Q: The target is a KTSC domain-containing protein from Spirosoma.

Target sequence: MSVITEVAYQYIIDRLNTRSIRHDVHYFDSGAKMIDIWYNGHFYVIQMNSESIGFSEITEANPGFDTIPDESFYTSEKAQRHFESLLS

Starting antibody Fv, numbered sequentially along each chain: VH: EVQLVESGGGLIQPGGSLRLSCSASEFDFSKSSMTWVRQAPGKGLEWVSIIFRNGDYNYADSVKGRFSISRDDSRNTLYLQMNSLRAEDTAVYYCARARFRYTPYGMTASIDIWGQGTMVTVSS VL: QSALTQPPSASGSPGQSVTISCTGTRSDIGRGNYVSWYQQHPGKAPKLIISEVNKRASGVPARFSGSKSGNRASLTVSGLQTEDEADYYCSSVDTHNMKVVFGTGTKVTVL

Backbone model:
Amino acid sequence: MSVITEVAYQYIIDRLNTRSIRHDVHYFDSGAKMIDIWYNGHFYVIQMNSESIGFSEITEANPGFDTIPDESFYTSEKAQRHFESLLS
Amino acid sequence: EVQLVESGGGLIQPGGSLRLSCSASEFDFSKSSMTWVRQAPGKGLEWVSIIFRNGDYNYADSVKGRFSISRDDSRNTLYLQMNSLRAEDTAVYYCARARFRYTPYGMTASIDIWGQGTMVTVSS
Amino acid sequence: QSALTQPPSASGSPGQSVTISCTGTRSDIGRGNYVSWYQQHPGKAPKLIISEVNKRASGVPARFSGSKSGNRASLTVSGLQTEDEADYYCSSVDTHNMKVVFGTGTKVTVL
């Protein structure tokens, strides 16, 4: 993962742990990571690779990973702001 | 009709390399996850590798470091570069389409379109 | 990377039922992961018959059904017909590493 993606990853994980929010992390041989998040009746997936950070809410109509993320960010700062908006 | 056609199989000596190709038609290849599955003669199915629509990938432990999966969406073609081949790599190699879905209750993968396979024989 | 365990063979007479087990670990079958089943006739490519534990693929007869409990999934073929003689494989995704796993395969013989 790029430095940008790694900074965002560490921020998000630390925040999830601090808030005791249920999450799982999945690792790929390509170096990508996915974070599954269960929060307030929503199921979110964050897809992270060397180039971007993608956010999706997974529903029957929007099954993750084989789809384009709902939103993609190319800076850690924007990804962190978006992540915090999901928690508010 | 939806088709997947593999090519590039053949006879090779141990330590050699081969590149398999798989041409796709009649579906949107760029929106699909693609996988290689192999079957040694008289044996069962063994998953080899997957490449997702976004270009991320995974390998079976038995081939990791030796095989490289790739895709060319402009040509609707899936590839498998096989290096440092061994006798145990002898198999029919199937190209296939995989569909992955998350739900809050589980993840599913189904392999719903299969090619006819191409034979790779690794023999001294 | 371990394969899912299936019995090597199963048999039944026409009209009877055959059940094929598929046993895995907590990380592949046991954690609510879905299971798929594939049928393969001699000399042919595999064909998806069941996805998501119990959902039949298009065109698959209702006599094929699937279930799961704990680390074990099952495929049942009721009303067995001669055309059901084939090899059957289960498959799931291991949640620890997001990798596909196949079962060892079961040869079904119609007597």

A: All structures and binding effects here are computed predictions, not measurements.

Q: What does light-chain Thr95→Ser do in CDR-L3?

A: It is predicted to improve binding, and this mutant becomes the reference. Both residues hydrogen-bond to target His26 through their backbone, while heavy-chain Met107 now also rests against His26. Removing threonine's methyl group may let the loops settle more closely around that histidine.

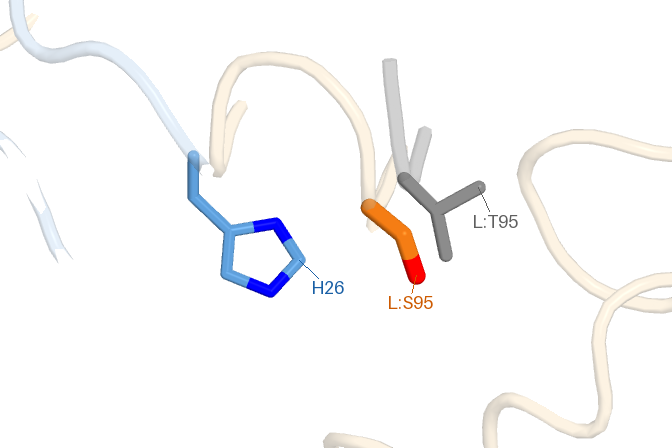
Light-chain Thr95→Ser beside target His26, with the old side chain in gray, the new one in orange and the target in blue. The close-ups each come from a single predicted structure, whose polar contacts are dashed; the text counts only contacts that most of the models share.

Q: And heavy-chain Tyr102→Ile, in CDR-H3?

A: Predicted binding is stronger, so the mutation joins light-chain Ser95 in the reference. Tyrosine hydrogen-bonds to target His26 and Asp36 and lies against Met34, Asp36, Val45 and Ile58. Isoleucine instead meets target Phe43 and Phe65, with a backbone-to-backbone hydrogen bond to Phe65. A smaller aliphatic side chain seems to suit this largely hydrophobic surface.

Other heavy-chain contacts shift too. Phe52 and Asn54 engage target Thr67, and Arg53 gains a salt bridge to target Asp66, while Ser33 loses its hydrogen bond to Asp66 and Arg101 leaves target Pro63.

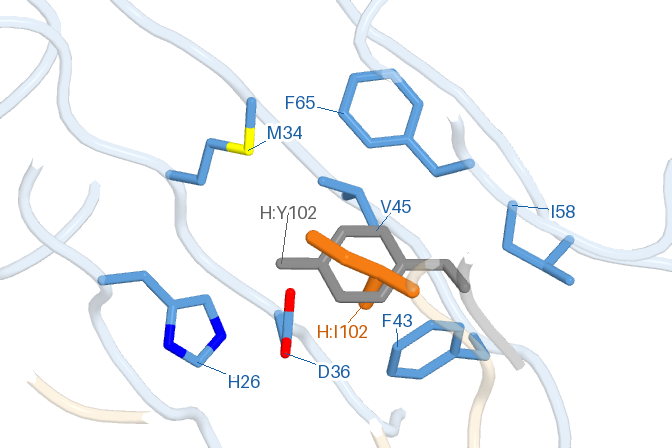
Heavy-chain Tyr102→Ile among target His26, Met34, Asp36, Phe43, Val45, Ile58 and Phe65.

Q: How does heavy-chain Asn58→Gln fare in CDR-H2?

A: Computed binding is about the same, and the reference keeps asparagine. Both amides touch target Phe28 and hydrogen-bond to the Asp29 backbone, and the longer glutamine also reaches the Tyr27 backbone. Heavy-chain Ile102 picks up target Met34, but light-chain His96 loses its hold on Tyr27, so gains and losses may cancel.

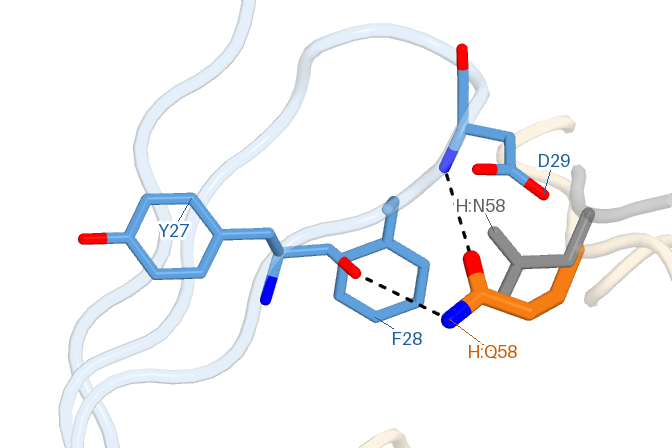
Heavy-chain Asn58→Gln with target Tyr27, Phe28 and Asp29.

Q: What about heavy-chain Arg101→Met, in CDR-H3?

A: The calculation shows no real preference, so arginine stays. Either side chain lies against target Gly64, which suggests that the charge adds little here. Light-chain His96 again lets go of target Tyr27, at no evident cost.

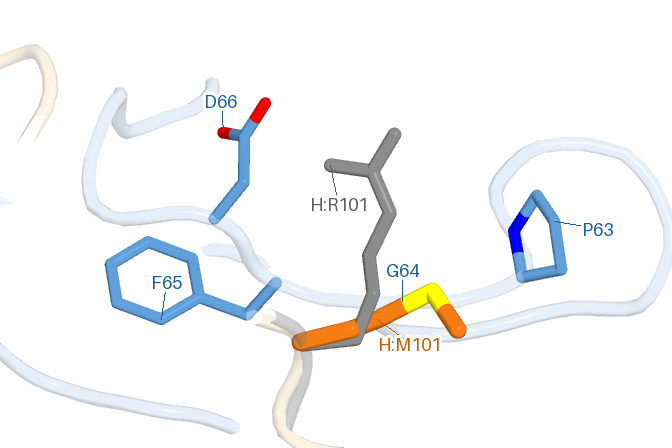
Heavy-chain Arg101→Met near target Pro63, Gly64, Phe65 and Asp66.

Q: What follows from heavy-chain Phe52→Tyr, in CDR-H2?

A: Predicted binding holds steady, and the reference is unchanged. Both rings sit against target Phe28 and Thr67, and the added hydroxyl finds no hydrogen-bond partner on the target.

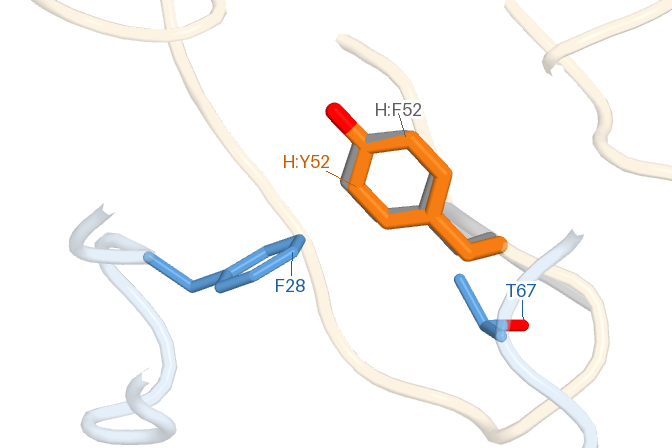
Heavy-chain Phe52→Tyr with target Phe28 and Thr67.

Q: How about light-chain Arg31→Gly, in CDR-L1?

A: It has little predicted effect and is not carried forward. Arginine forms a salt bridge with target Asp24, whereas glycine makes no lasting contact, and light-chain His96 also parts from target Tyr27. The bridge may be worth little, as is common when water competes for the charges.

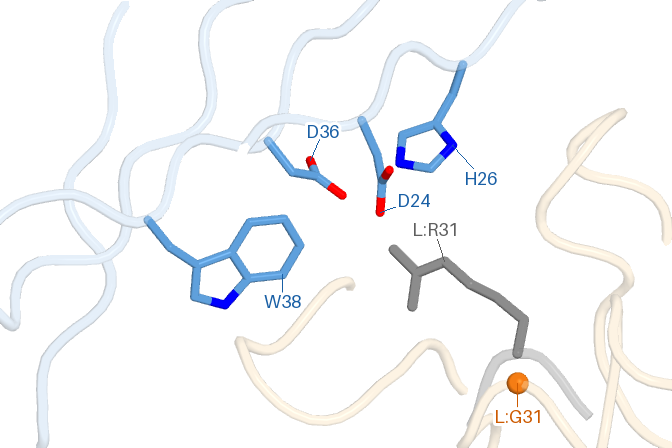
Light-chain Arg31→Gly with target Asp24, His26, Asp36 and Trp38.

Q: What happens with light-chain Ser95→Gly?

A: Computed binding stays level, and serine remains. Glycine makes the same backbone hydrogen bond to target His26. Taken with the threonine result, this suggests that the position suits a small, unbranched residue and has no need of a hydroxyl.

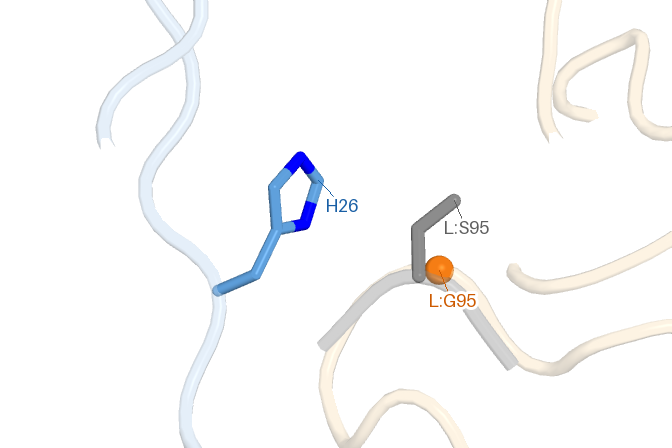
Light-chain Ser95→Gly next to target His26.

Q: And heavy-chain Arg53→Ile, in CDR-H2?

A: The mutant is predicted to bind much like the reference, which stands. Isoleucine gives up the salt bridge to target Asp66 but still touches Asp66 and Ile68, and heavy-chain Ile102 adds a contact with target Met34. Nonpolar packing may make up for the missing charge pair.

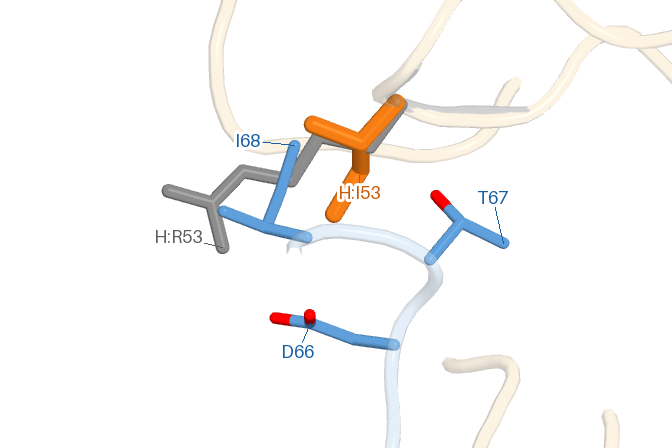
Heavy-chain Arg53→Ile alongside target Asp66, Thr67 and Ile68.

Q: What does light-chain Lys99→Arg do in CDR-L3?

A: Predicted binding is essentially unchanged, so lysine is kept. Lysine only grazes target Asp29, while arginine forms a salt bridge with it. The contacts do not explain why that brings no benefit.

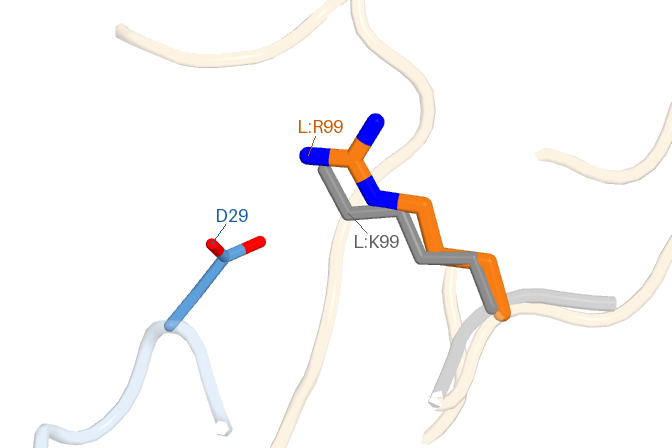
Light-chain Lys99→Arg near target Asp29.

Q: How does heavy-chain Tyr57→Lys turn out, in CDR-H2?

A: It is predicted to impair binding and is set aside. Tyrosine lies against target Asp29 and Ser30 and pairs its backbone with theirs, whereas lysine only brushes Phe28, Asp29 and Ser30. Heavy-chain Asp56 also loses its packing against Ser30, and heavy-chain Asn54 its hydrogen bond to the target Thr67 backbone. The ring may help seat this whole stretch of CDR-H2.

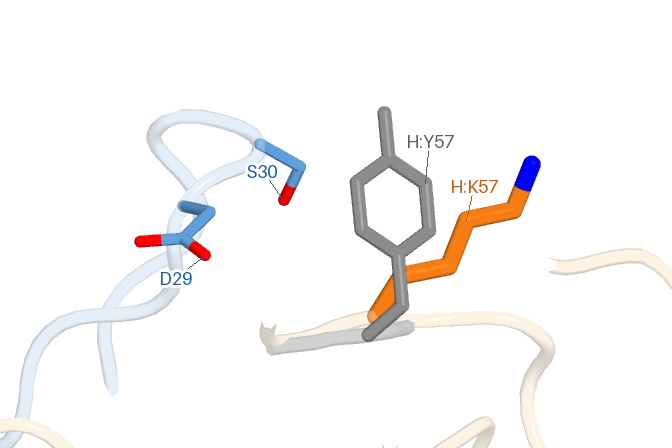
Heavy-chain Tyr57→Lys with target Asp29 and Ser30.

Q: What about heavy-chain Phe52→Ile?

A: Computed binding goes down, and phenylalanine stays. Isoleucine still touches target Phe28 and Thr67, and heavy-chain Phe100 gains contact with Phe28. However, heavy-chain Asn54 loses its bond to the Thr67 backbone, and light-chain His96 leaves target Tyr27. Since tyrosine is tolerated, a flat aromatic ring probably fills this space better than a branched side chain.

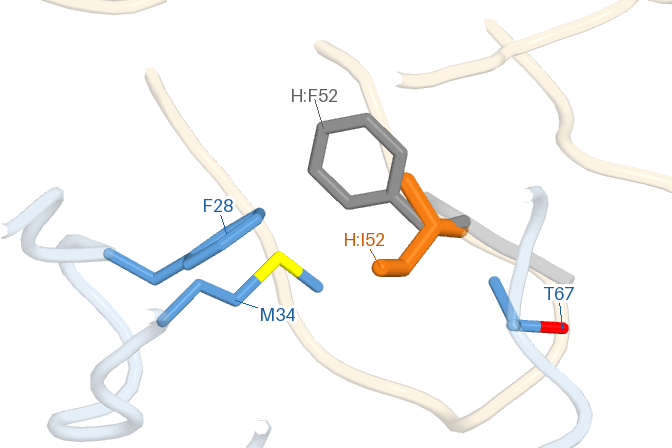
Heavy-chain Phe52→Ile among target Phe28, Met34 and Thr67.

Q: And heavy-chain Pro104→Lys, in CDR-H3?

A: The calculation rates the two about equally, leaving proline in place. Lysine preserves the backbone hydrogen bond to target Trp38 and the contact with Phe43, perhaps through its nonpolar stem. Packing against target Ile58 disappears, as does the backbone bond between light-chain His96 and target Tyr27, apparently without much penalty.

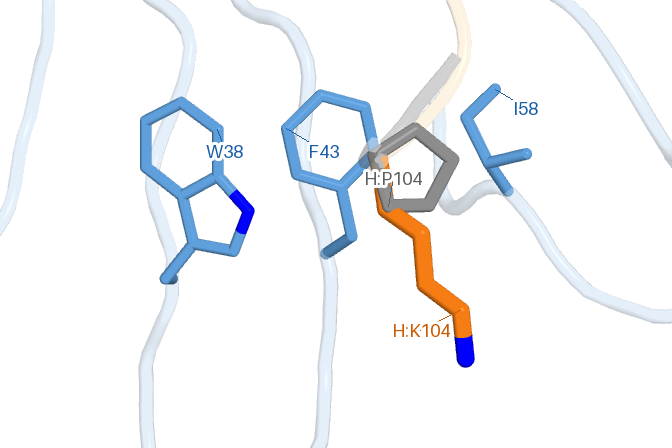
Heavy-chain Pro104→Lys with target Trp38, Phe43 and Ile58.

Q: What comes of heavy-chain Ile102→Leu?

A: Predicted binding is comparable, and the reference retains isoleucine. Leucine keeps the packing and backbone bond with target Phe65 but trades Phe43 for Met34, Asp36 and Val45. Heavy-chain Phe100 also meets target Asp66, and light-chain Met98 meets target Met34. The surface appears to accept either aliphatic shape.

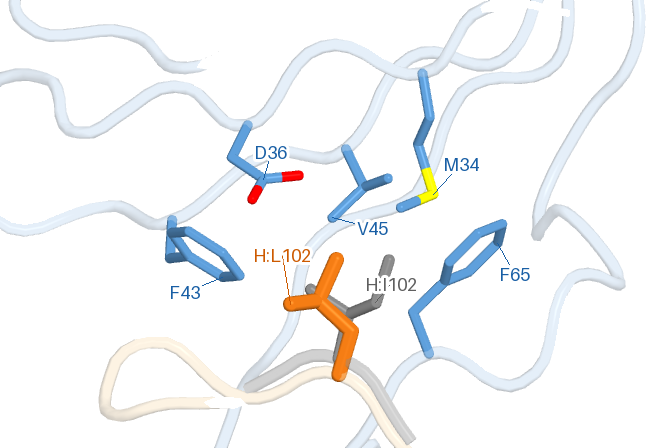
Heavy-chain Ile102→Leu among target Met34, Asp36, Phe43, Val45 and Phe65.

Q: How does heavy-chain Tyr57→Arg fare?

A: It is disfavored by the calculation, so tyrosine remains. The backbone pairing with target Asp29 and Ser30 survives, but tyrosine's packing against them is gone, as is that of heavy-chain Asp56 against Ser30. Lysine and arginine share those losses, which suggests that the ring's packing matters more than a positive charge near Asp29.

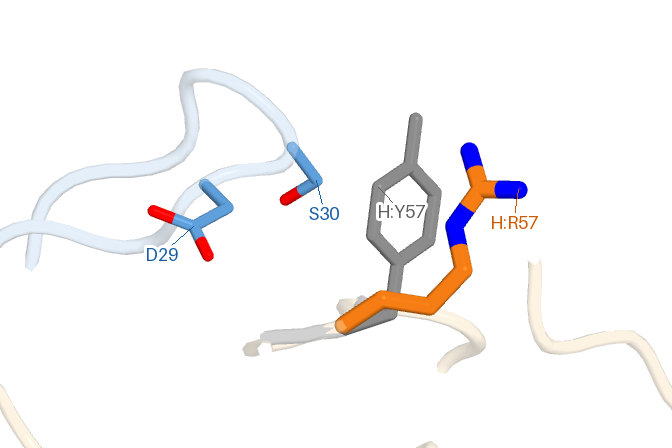
Heavy-chain Tyr57→Arg beside target Asp29 and Ser30.

Q: What about light-chain His96→Tyr, in CDR-L3?

A: Computed binding hardly moves, and histidine is retained. Each residue rests on target Tyr27 and pairs with its backbone, so either ring seems to serve.

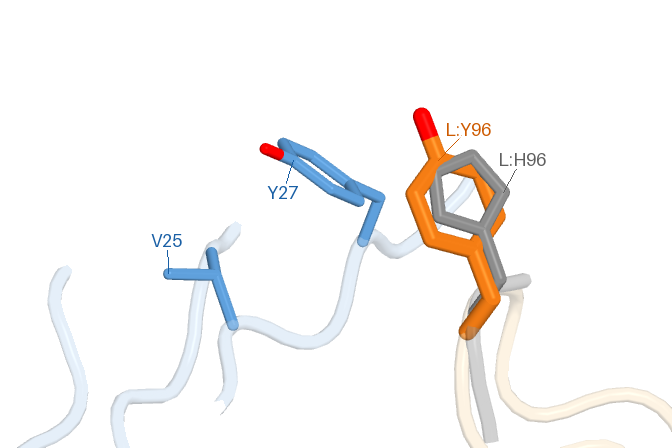
Light-chain His96→Tyr with target Val25 and Tyr27.

Q: And heavy-chain Asn58→Ser?

A: Computed binding goes up, making this mutant the new reference. Serine keeps the hydrogen bond to the target Asp29 backbone and packs against Asp29 instead of Phe28. Heavy-chain Phe100 gains contact with target Asp66, and light-chain Met98 with target Tyr27. As the longer glutamine brings no gain, a short polar side chain may allow a closer fit while making the same bond.

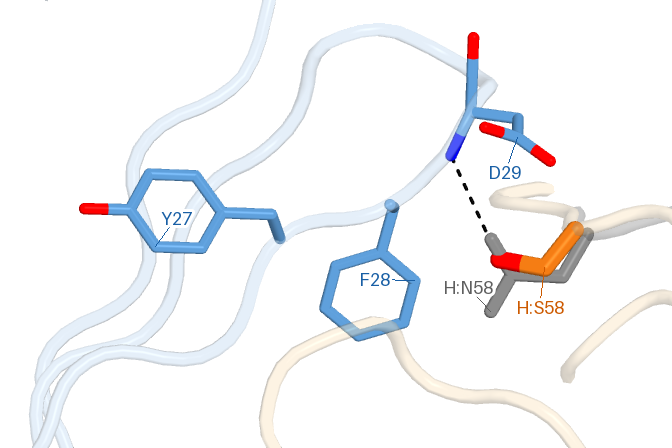
Heavy-chain Asn58→Ser with target Tyr27, Phe28 and Asp29.

Q: What does heavy-chain Asp56→Lys do in CDR-H2?

A: Predicted binding is much weaker, and aspartate stays. Aspartate touches target Phe28 and Ser30 and hydrogen-bonds to Ser30. Lysine keeps Phe28 but leaves Ser30, reaching target Ala32 and hydrogen-bonding to Gln47. Meanwhile, heavy-chain Phe52 loses its packing against target Thr67, and heavy-chain Asn54 its hydrogen bonds there. The longer, oppositely charged side chain may displace the loop, though this mutant cannot separate length from charge.

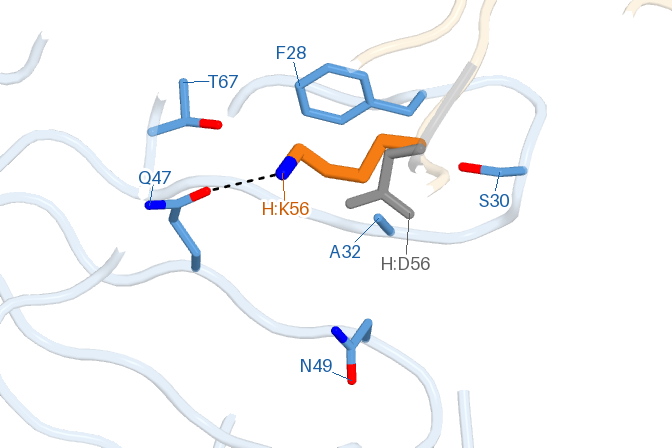
Heavy-chain Asp56→Lys among target Phe28, Ser30, Ala32, Gln47, Asn49 and Thr67.

Q: Which design comes out best overall?

A: The one combining heavy-chain Tyr102→Ile/Asn58→Ser with light-chain Thr95→Ser. Its predicted binding is far stronger than that of the starting antibody, and its interface is modeled with confidence.

Its sequence: VH: EVQLVESGGGLIQPGGSLRLSCSASEFDFSKSSMTWVRQAPGKGLEWVSIIFRNGDYSYADSVKGRFSISRDDSRNTLYLQMNSLRAEDTAVYYCARARFRITPYGMTASIDIWGQGTMVTVSS VL: QSALTQPPSASGSPGQSVTISCTGTRSDIGRGNYVSWYQQHPGKAPKLIISEVNKRASGVPARFSGSKSGNRASLTVSGLQTEDEADYYCSSVDSHNMKVVFGTGTKVTVL

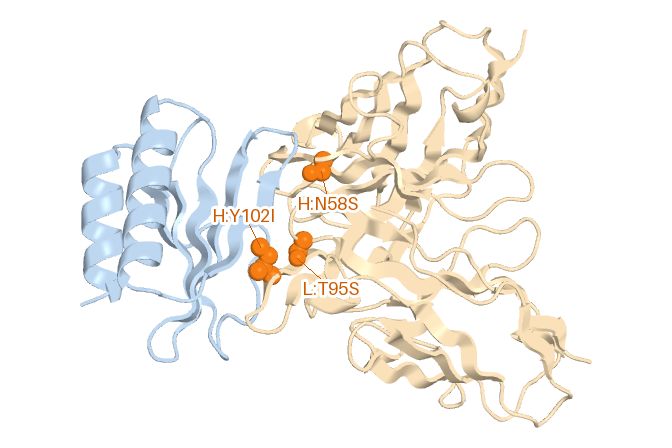
The whole final complex, with the target in pale blue, the binder in pale orange and the side chains that differ from the start as orange spheres.

Q: What does this target want from a binder?

A: The predictions favor a CDR-H2 fitted closely against target Phe28, Asp29 and Ser30 while also holding Thr67. On the heavy chain, that means phenylalanine or tyrosine at 52, aspartate at 56, tyrosine at 57 and a small serine at 58. Heavy-chain Asn54 bonds to target Thr67, and heavy-chain Tyr59 and Lys64 engage target Asp29, though no mutant tests them.

In CDR-H3, they favor isoleucine or leucine at heavy-chain 102, against the hydrophobic surface around target Phe43, Val45 and Phe65. In CDR-L3, they favor serine or glycine at light-chain 95, beside target His26, and accept histidine or tyrosine at 96, against target Tyr27.

The changes they disfavor are on the heavy chain: isoleucine in place of the ring at 52, long basic residues at 57 and, above all, lysine at 56. Removing a salt bridge at heavy-chain 53 or light-chain 31, or adding one at light-chain 99, makes little difference, so predicted binding seems to depend more on close packing and well-seated loops than on extra charge pairs.